Interviewer: The binder, an antibody Fv, covers a patch of strands and loops on an archaeal YEATS domain-containing protein. The target's sequence is MEEFKFNNYSRFVRKRGDYYWFVWKVFMDEPAEKTEKVESVEYRLHETFPNPIRTVEDRDSRFALKAMGWGEFLIFITVFLKDGTEVHTEYDLDLDKPWPDDDLMKDTDF

The starting design, numbered sequentially along each chain, is VH: EVQLQQSGPDLVKPGASVKISCKTSGYSFSVRIMHWVKQSHGKSLEWIGGIFPLVEDTSYNQKFKDKATMTVDKSSSTGYMELRSLTSEDSAVYYCTRGSGSSISKGSFDYWGQGTLVTVSS VL: DIQMTQTTSSLSASLGDRVTITCSASQGISNYLNWYQQKPDGTVKLLIYYASNLQSGVPSRFSGSGSGTDYSLTISNLEPEDIATYYCQQGYSTPLTFGGGTKLEIK

This is the structural model for those sequences.
Amino acid sequence: MEEFKFNNYSRFVRKRGDYYWFVWKVFMDEPAEKTEKVESVEYRLHETFPNPIRTVEDRDSRFALKAMGWGEFLIFITVFLKDGTEVHTEYDLDLDKPWPDDDLMKDTDF
Amino acid sequence: EVQLQQSGPDLVKPGASVKISCKTSGYSFSVRIMHWVKQSHGKSLEWIGGIFPLVEDTSYNQKFKDKATMTVDKSSSTGYMELRSLTSEDSAVYYCTRGSGSSISKGSFDYWGQGTLVTVSS
Amino acid sequence: DIQMTQTTSSLSASLGDRVTITCSASQGISNYLNWYQQKPDGTVKLLIYYASNLQSGVPSRFSGSGSGTDYSLTISNLEPEDIATYYCQQGYSTPLTFGGGTKLEIK
């Protein structure tokens, strides 16, 4: 069975009330050869998000999902391949994972 | 494995201070709230407060704000709680515990230290 | 401040029994209610979070239920290692508060 790696970056934004808010991006961390096989990625977020099931079809972004939140949680992922198969995996969101310095200006404007 | 390892028991005199350490491993220390909880002998648990290590921001139960001071050392993934002006009413077991997320409320205490006994004697 | 009440301070049961421990809040807490087990040696562990979610690694004989102000923890088949004190805790608003505890003993 083919497996797909995922990764995330995050940035602390501000405290509001009891919450420490972050912006983050989760994406398929694979080379183009492998992402070409993928039609879309479905991310199932924590139930507290509005519209917690989100589908991304943008291959150029490496199927990236950007969001804002205050907690780490397990993201359930379904990868839909062009051949019609589905691959299920999970990703632990990591809020202690800042953008690389060389990408800072590209991804810091949430 | 998430672990919270507390410093050993302390026997202290009234009026003194004590500083309890809580060394953590197995998770991203900076982005989880560390909470402190008091348990007097034969009594329930009381929330003292929480600290968010990334920005070192604290939230105290009003009952404890003049008694306890929470700090962190991010480089060693260690939290501290200092209790000052000790009296016999401060004799208790003190726990550090990890918040399940990046908020003071609306979560749980998902991993606990083993507890630190503080005994204040005359 | 939200008061958490566990009216039963001590409970005796036999091995294999179904045991229910209750907890009430002085106001609605919207299922922000957690359950903890404290063993006689002082070890504390999260059992249930958000009223009914089983924490990873906790045996499935533990379950939580309730809403509004009234919540309960159920142990469906009491085992010797379940000898402990059980605390509820509201996470709805600060200060975070605990119930008084229910000590579970084997007959």

What does that surface offer?

Designer: The target's strands carry aromatic F12, Y19, Y20 and F22, plus K15. Its loops add W70, L95 and acidic D18, E72, D94 and D96. The Fv meets them through the three VH CDRs. Every structure and binding outcome here is computed, not measured.

Interviewer: VH F52, in CDR-H2, packs against target F12, Y20 and F22. VH S102, in CDR-H3, forms backbone hydrogen bonds with target Y20 and W70. How does F52Y/S102L bind compared with the starting baseline?

Designer: Far more weakly, by prediction, with no reliable pose. Both replacements add bulk, which may crowd the aromatic surface.

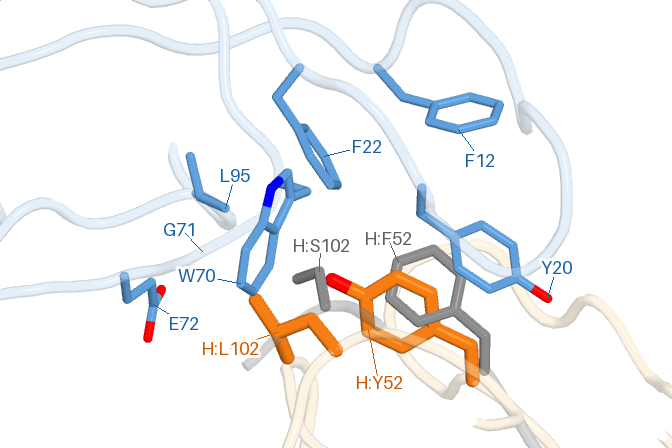
VH F52Y/S102L near target F12, Y20, F22 and W70, with old side chains gray, new ones orange and target residues blue. These views use one predicted model apiece and draw its polar contacts as dashes; the text counts only contacts that most of the models share.

Interviewer: VH R32 forms a salt bridge with target E72, and VH I33 rests on target Y20. After R32K/I33Y, how well does it bind?

Designer: Less well, the prediction says. VH Y33 hydrogen-bonds to target Y20, but VH K32 hardly reaches target E72, and the backbone bonds of VH S102 disappear. The larger ring may displace CDR-H3.

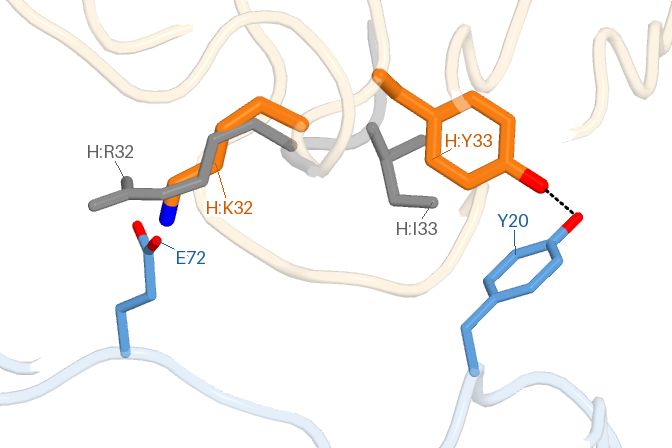
VH R32K/I33Y with target Y20 and E72.

Interviewer: VH S28, in CDR-H1, grazes target D94 and D96, while the VH S102 hydroxyl bonds to target W70's backbone. Does S28W/S102G compromise recognition?

Designer: Yes, predicted recognition suffers. VH W28 packs against target D96 and VH G102 keeps the backbone bonds, but the hydroxyl's bond goes, as does VH I104's packing on target D18. Glycine may loosen the loop.

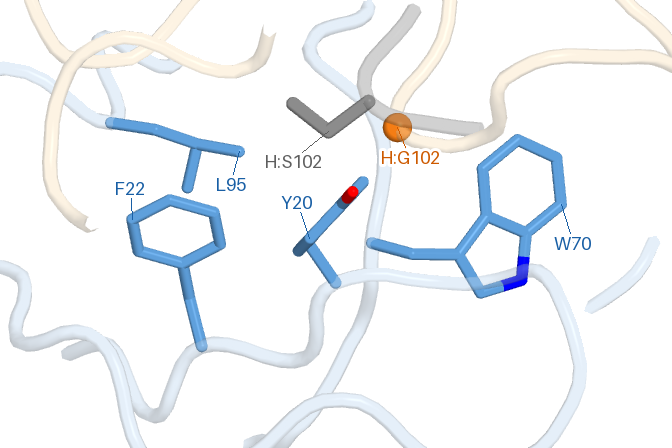
VH S102G amid target Y20, F22, W70 and L95.

Interviewer: VH I104 packs against target D18 and bonds to its backbone, and VH R32 pairs with target E72. Is binding lower or higher after R32H/I104N?

Designer: Lower, as modelled, and the pose is uncertain. Histidine is shorter than arginine and mostly neutral, and asparagine offers less nonpolar surface; either could matter.

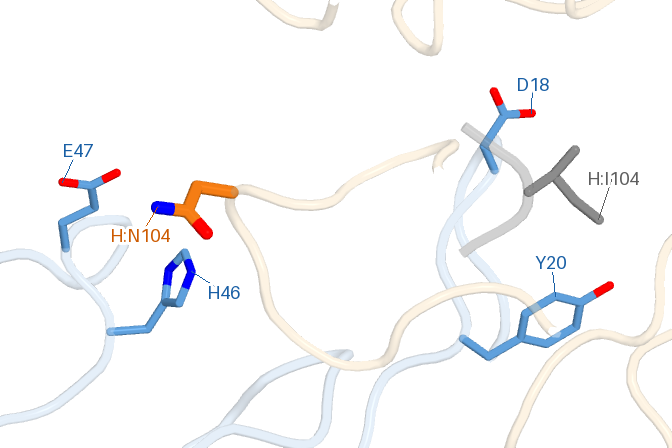
VH I104N, laid onto the earlier pose, near target D18 and Y20.

Interviewer: VH S30 brushes target D96, and VH L54 lies against target F12 and F22. How does S30I/L54P compare?

Designer: It is predicted to bind more weakly, without a dependable pose. Proline may distort CDR-H2, and isoleucine's side chain cannot hydrogen-bond to a carboxylate.

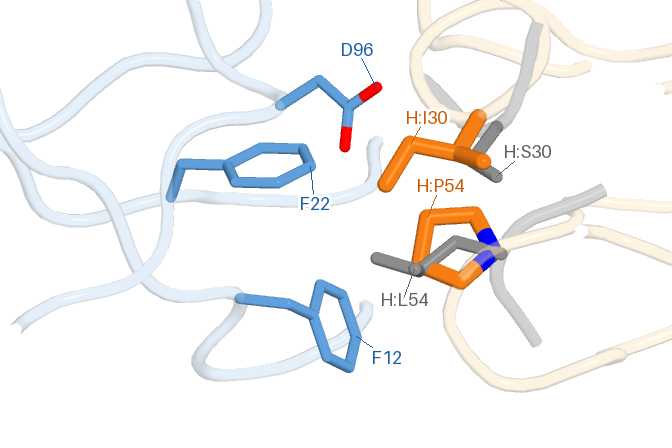
VH S30I/L54P with target F12, F22 and D96.

Interviewer: VH S100 only skims target E72, while VH I104 holds target D18. How well does S100G/I104K bind?

Designer: Probably less well. Neither new residue keeps a steady contact. VH K106 now pairs with target D18, but VH S102's backbone bonds and VH R32's salt bridge vanish, suggesting that CDR-H3 shifts out of register.

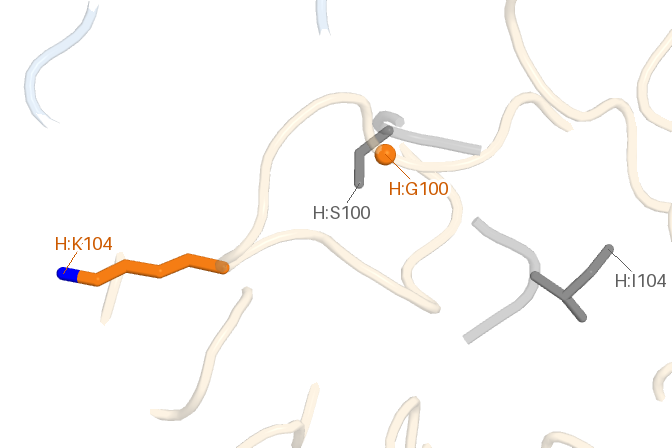
VH S100G/I104K, with the old binder laid onto the new pose.

Interviewer: VH V31 nestles against target F22, L95 and D96. VH D57 forms a salt bridge with target K15 and a hydrogen bond with target Y20. Does V31Y/D57W compromise recognition?

Designer: Severely, in the prediction, and no convincing pose emerges. Tyrosine may overfill valine's niche, and tryptophan removes the charge facing the lysine.

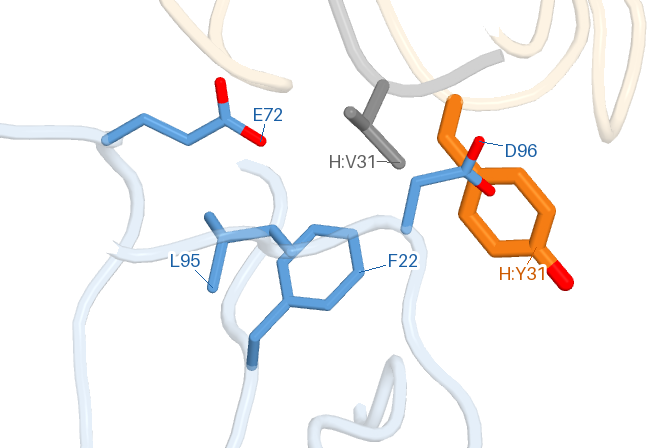
VH V31Y among target F22, E72, L95 and D96.

Interviewer: VH I33 touches target Y20, and VH L54 covers target F12 and F22. Is binding lower or higher after I33A/L54E?

Designer: Computed binding is much lower, with no trustworthy pose. Less packing and a charge beside aromatic rings are both plausible causes.

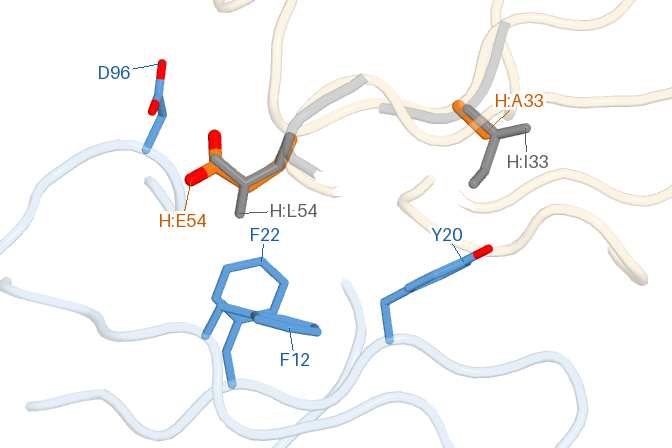
VH I33A/L54E, laid onto the earlier pose, near target F12, Y20 and F22.

Interviewer: VH S102 bonds to target Y20 and W70, and VH I104 to target D18. How does S102A/I104L compare?

Designer: It is predicted to bind more tightly and becomes the baseline. The backbone bonds all persist, VH A102 trades a hydroxyl bond for packing on target W70, and VH L104 still lies against target D18. A methyl may suit the indole without crowding it, though leucine could equally contribute.

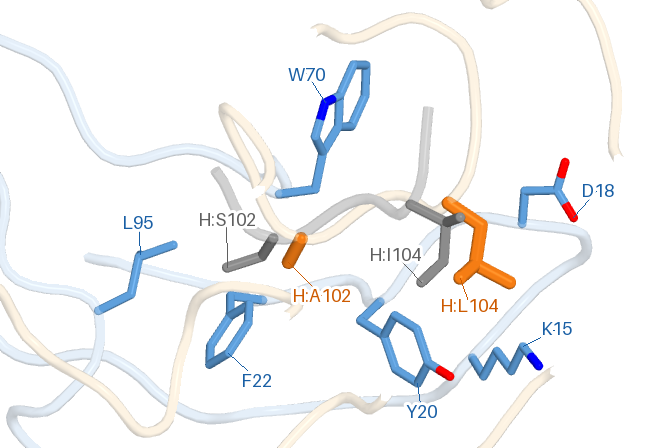
VH S102A/I104L with target D18, Y20 and W70.

Interviewer: VH S30 has only a glancing contact with target D96, while VH F52 spans target F12, Y20 and F22. After S30N/F52L, how well does it bind?

Designer: Better, by prediction, so both replacements carry forward. VH N30 packs against target D96 and hydrogen-bonds to it, plausibly because the amide reaches farther than serine. VH L52 retains only target Y20, which VH V55 now touches too, and VH L54 leaves target F12. The new bond may outweigh the lost packing.

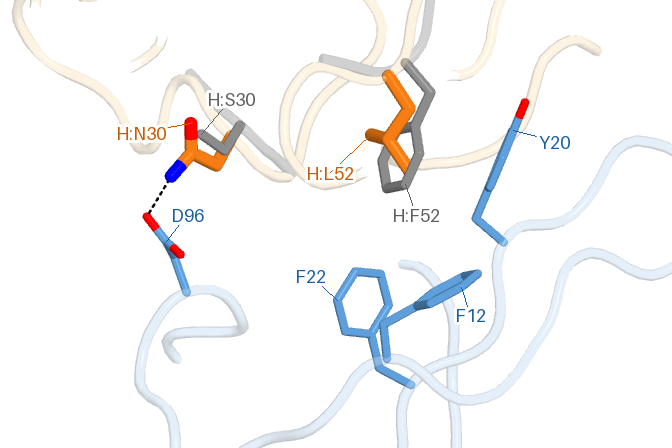
VH S30N/F52L with target F12, Y20, F22 and D96.

Interviewer: VH L52 sits on target Y20, and VH G101 grazes target W70. Does L52V/G101V compromise recognition?

Designer: Yes, the predicted loss is large. VH V52 still meets target Y20 and VH V101 packs against target W70, but VH I33 and V55 leave target Y20, and VH D57 loses its salt bridge. These branched side chains may shift how the loops sit.

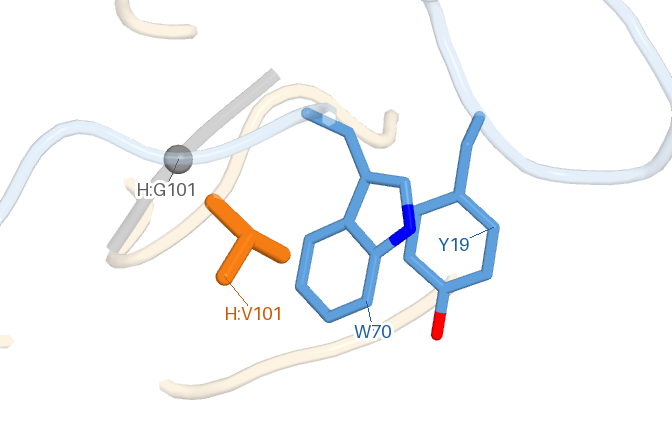
VH G101V beside target Y19 and W70.

Interviewer: VH L54 contacts target F22, and VH L104 target D18. Is binding lower or higher after L54A/L104Y?

Designer: Essentially the same, as computed, so the baseline stands. VH A54 loses steady contact and VH S59 drops its bond to target K15. VH Y104 keeps target D18 while adding packing and a hydrogen bond with target Y20. Gains and losses may cancel.

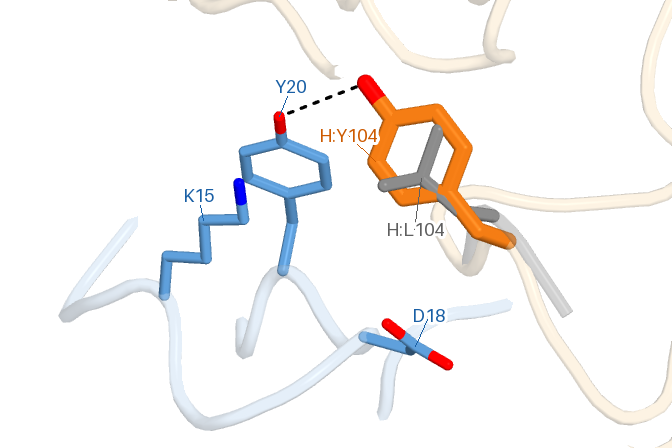
VH L104Y with target K15, D18 and Y20.

Interviewer: VH N30 bonds to target D96, and VH D57 to target K15 and Y20. How does N30P/D57E compare?

Designer: It is expected to bind far more weakly. VH P30 touches target D96 but cannot donate a hydrogen bond. VH E57 keeps target Y20 yet loses the salt bridge, and VH A102 stops packing on target W70. Length seems to matter as well as charge.

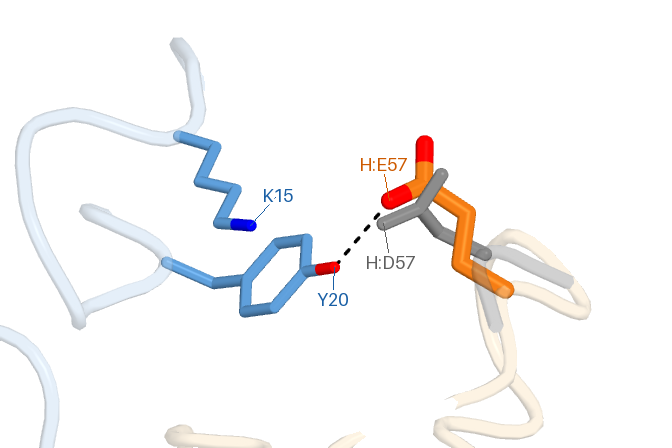
VH D57E with target K15 and Y20.

Interviewer: VH L52 rests against target Y20, and VH L104 against target D18. How well does L52T/L104Q bind?

Designer: Probably far less well, and its placement is unreliable. Both replacements put polar groups where leucines provide nonpolar packing, which may explain it.

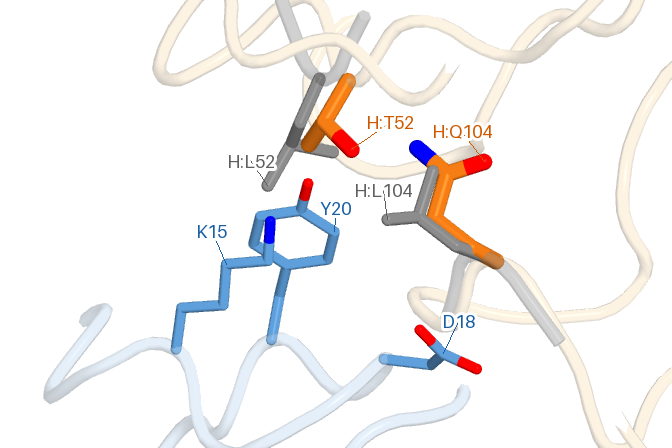
VH L52T/L104Q with target K15, D18 and Y20.

Interviewer: VH L52 packs on target Y20, and VH A102 on target W70. Does L52F/A102S, restoring two starting residues, compromise recognition?

Designer: Yes, predicted binding falls. VH F52 regains target F12 and F22, but VH S102 lacks alanine's packing and backbone-to-backbone bond with target W70, and VH S103 loses its bond to target D18. At least one of VH L52 and A102 apparently helps in its own right.

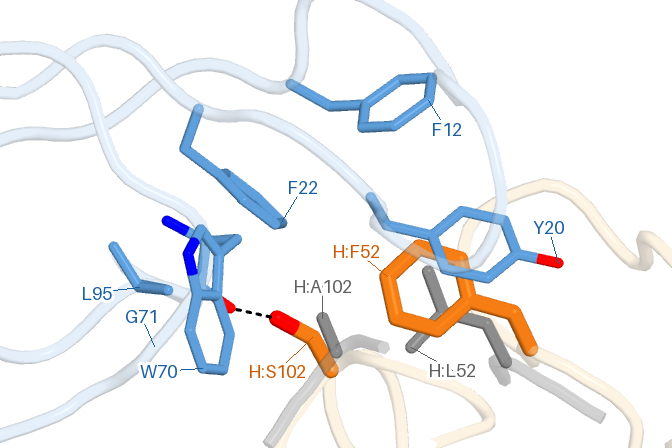
VH L52F/A102S with target F12, Y20, F22 and W70.

Interviewer: In this baseline VH S28 hydrogen-bonds to target E72, and VH V55 packs against target F12 and Y20. Is binding lower or higher after S28G/V55G?

Designer: Much lower, in the prediction. Both glycines barely reach the target, VH N30 releases target D96, and VH I33 leaves target Y20. Removing side chains probably costs both packing and loop rigidity.

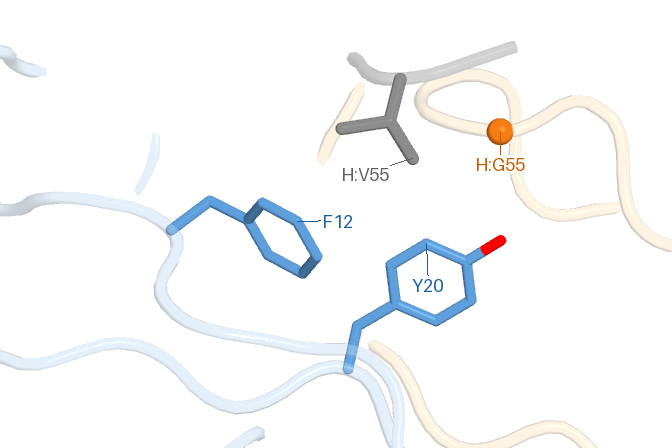
VH V55G beside target F12 and Y20.

Interviewer: VH V31 fits among target F22, E72, L95 and D96, and VH L52 meets target Y20. How does V31L/L52N compare?

Designer: Modelled binding is far weaker, with no credible pose. Leucine may be too long for valine's niche, and asparagine too polar for the aromatic surface.

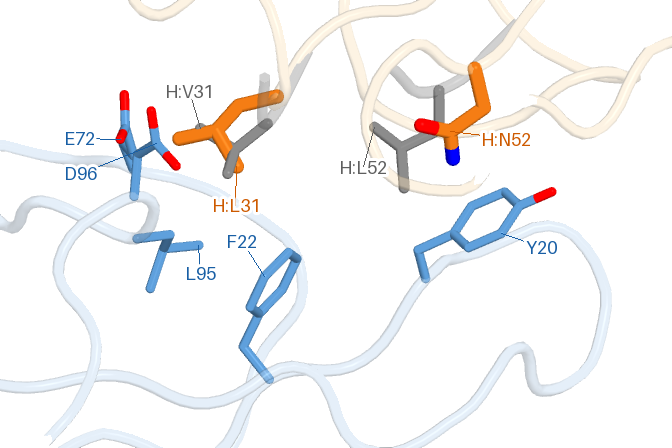
VH V31L/L52N with target Y20, F22, E72, L95 and D96.

Interviewer: VH T58 has no steady target contact, and VH G101 just brushes target W70. After T58A/G101S, how well does it bind?

Designer: Better, the prediction says, and both replacements are kept. VH S101 packs against target W70, perhaps small enough to fit where valine may disturb the interface. VH A58 still makes no steady contact, so contacts cannot explain any contribution it makes.

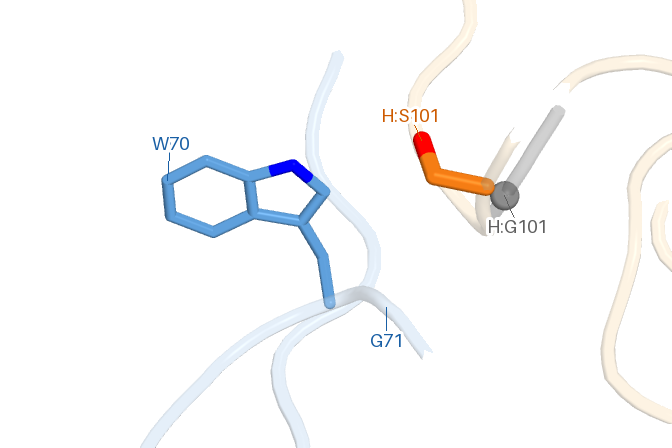
VH G101S beside target W70 and G71.

Interviewer: Which design is best overall?

Designer: That one, carrying VH S30N/F52L/T58A/G101S/S102A/I104L, with VL unchanged. Its modelled interface is confident, and it is predicted to bind far better than the start. Its sequence is VH: EVQLQQSGPDLVKPGASVKISCKTSGYSFNVRIMHWVKQSHGKSLEWIGGILPLVEDASYNQKFKDKATMTVDKSSSTGYMELRSLTSEDSAVYYCTRGSSASLSKGSFDYWGQGTLVTVSS VL: DIQMTQTTSSLSASLGDRVTITCSASQGISNYLNWYQQKPDGTVKLLIYYASNLQSGVPSRFSGSGSGTDYSLTISNLEPEDIATYYCQQGYSTPLTFGGGTKLEIK

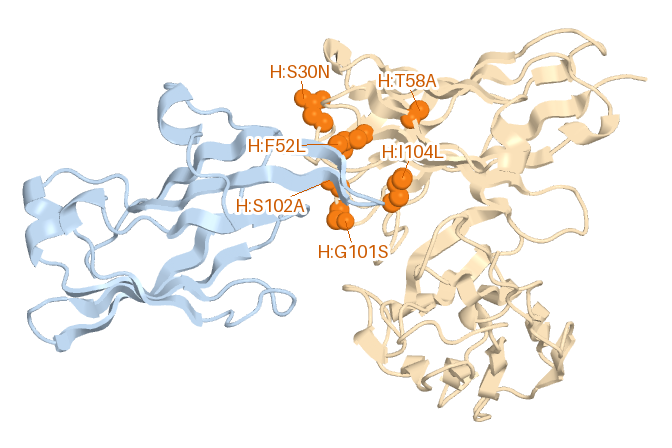
The final complex, with the target pale blue, the binder pale orange and side chains that differ from the start as orange spheres.

Interviewer: What does this target want from a binder?

Designer: Replacements come in pairs, so individual preferences are inferences. The predictions favor a CDR-H3 that keeps its backbone bonds to target D18, Y20 and W70, with small side chains against target W70: serine at VH 101 and alanine at VH 102. VH 104 suits leucine, and possibly tyrosine.

They also favor moderate aliphatic side chains over target F12, Y20 and F22, namely VH V31, I33, L52, L54 and V55, though L54 may be negotiable. Around these sit well-placed polar partners: VH D57 for target K15 and Y20, VH N30 for target D96, and VH S28 for target E72.

They argue against extra bulk at VH 31, 33 and 102, valine at VH 101, polar side chains at VH 52, and asparagine, glutamine or lysine at VH 104. Giving up the aspartate at VH 57 also looks costly, as does putting glycine or proline into the contacting loops.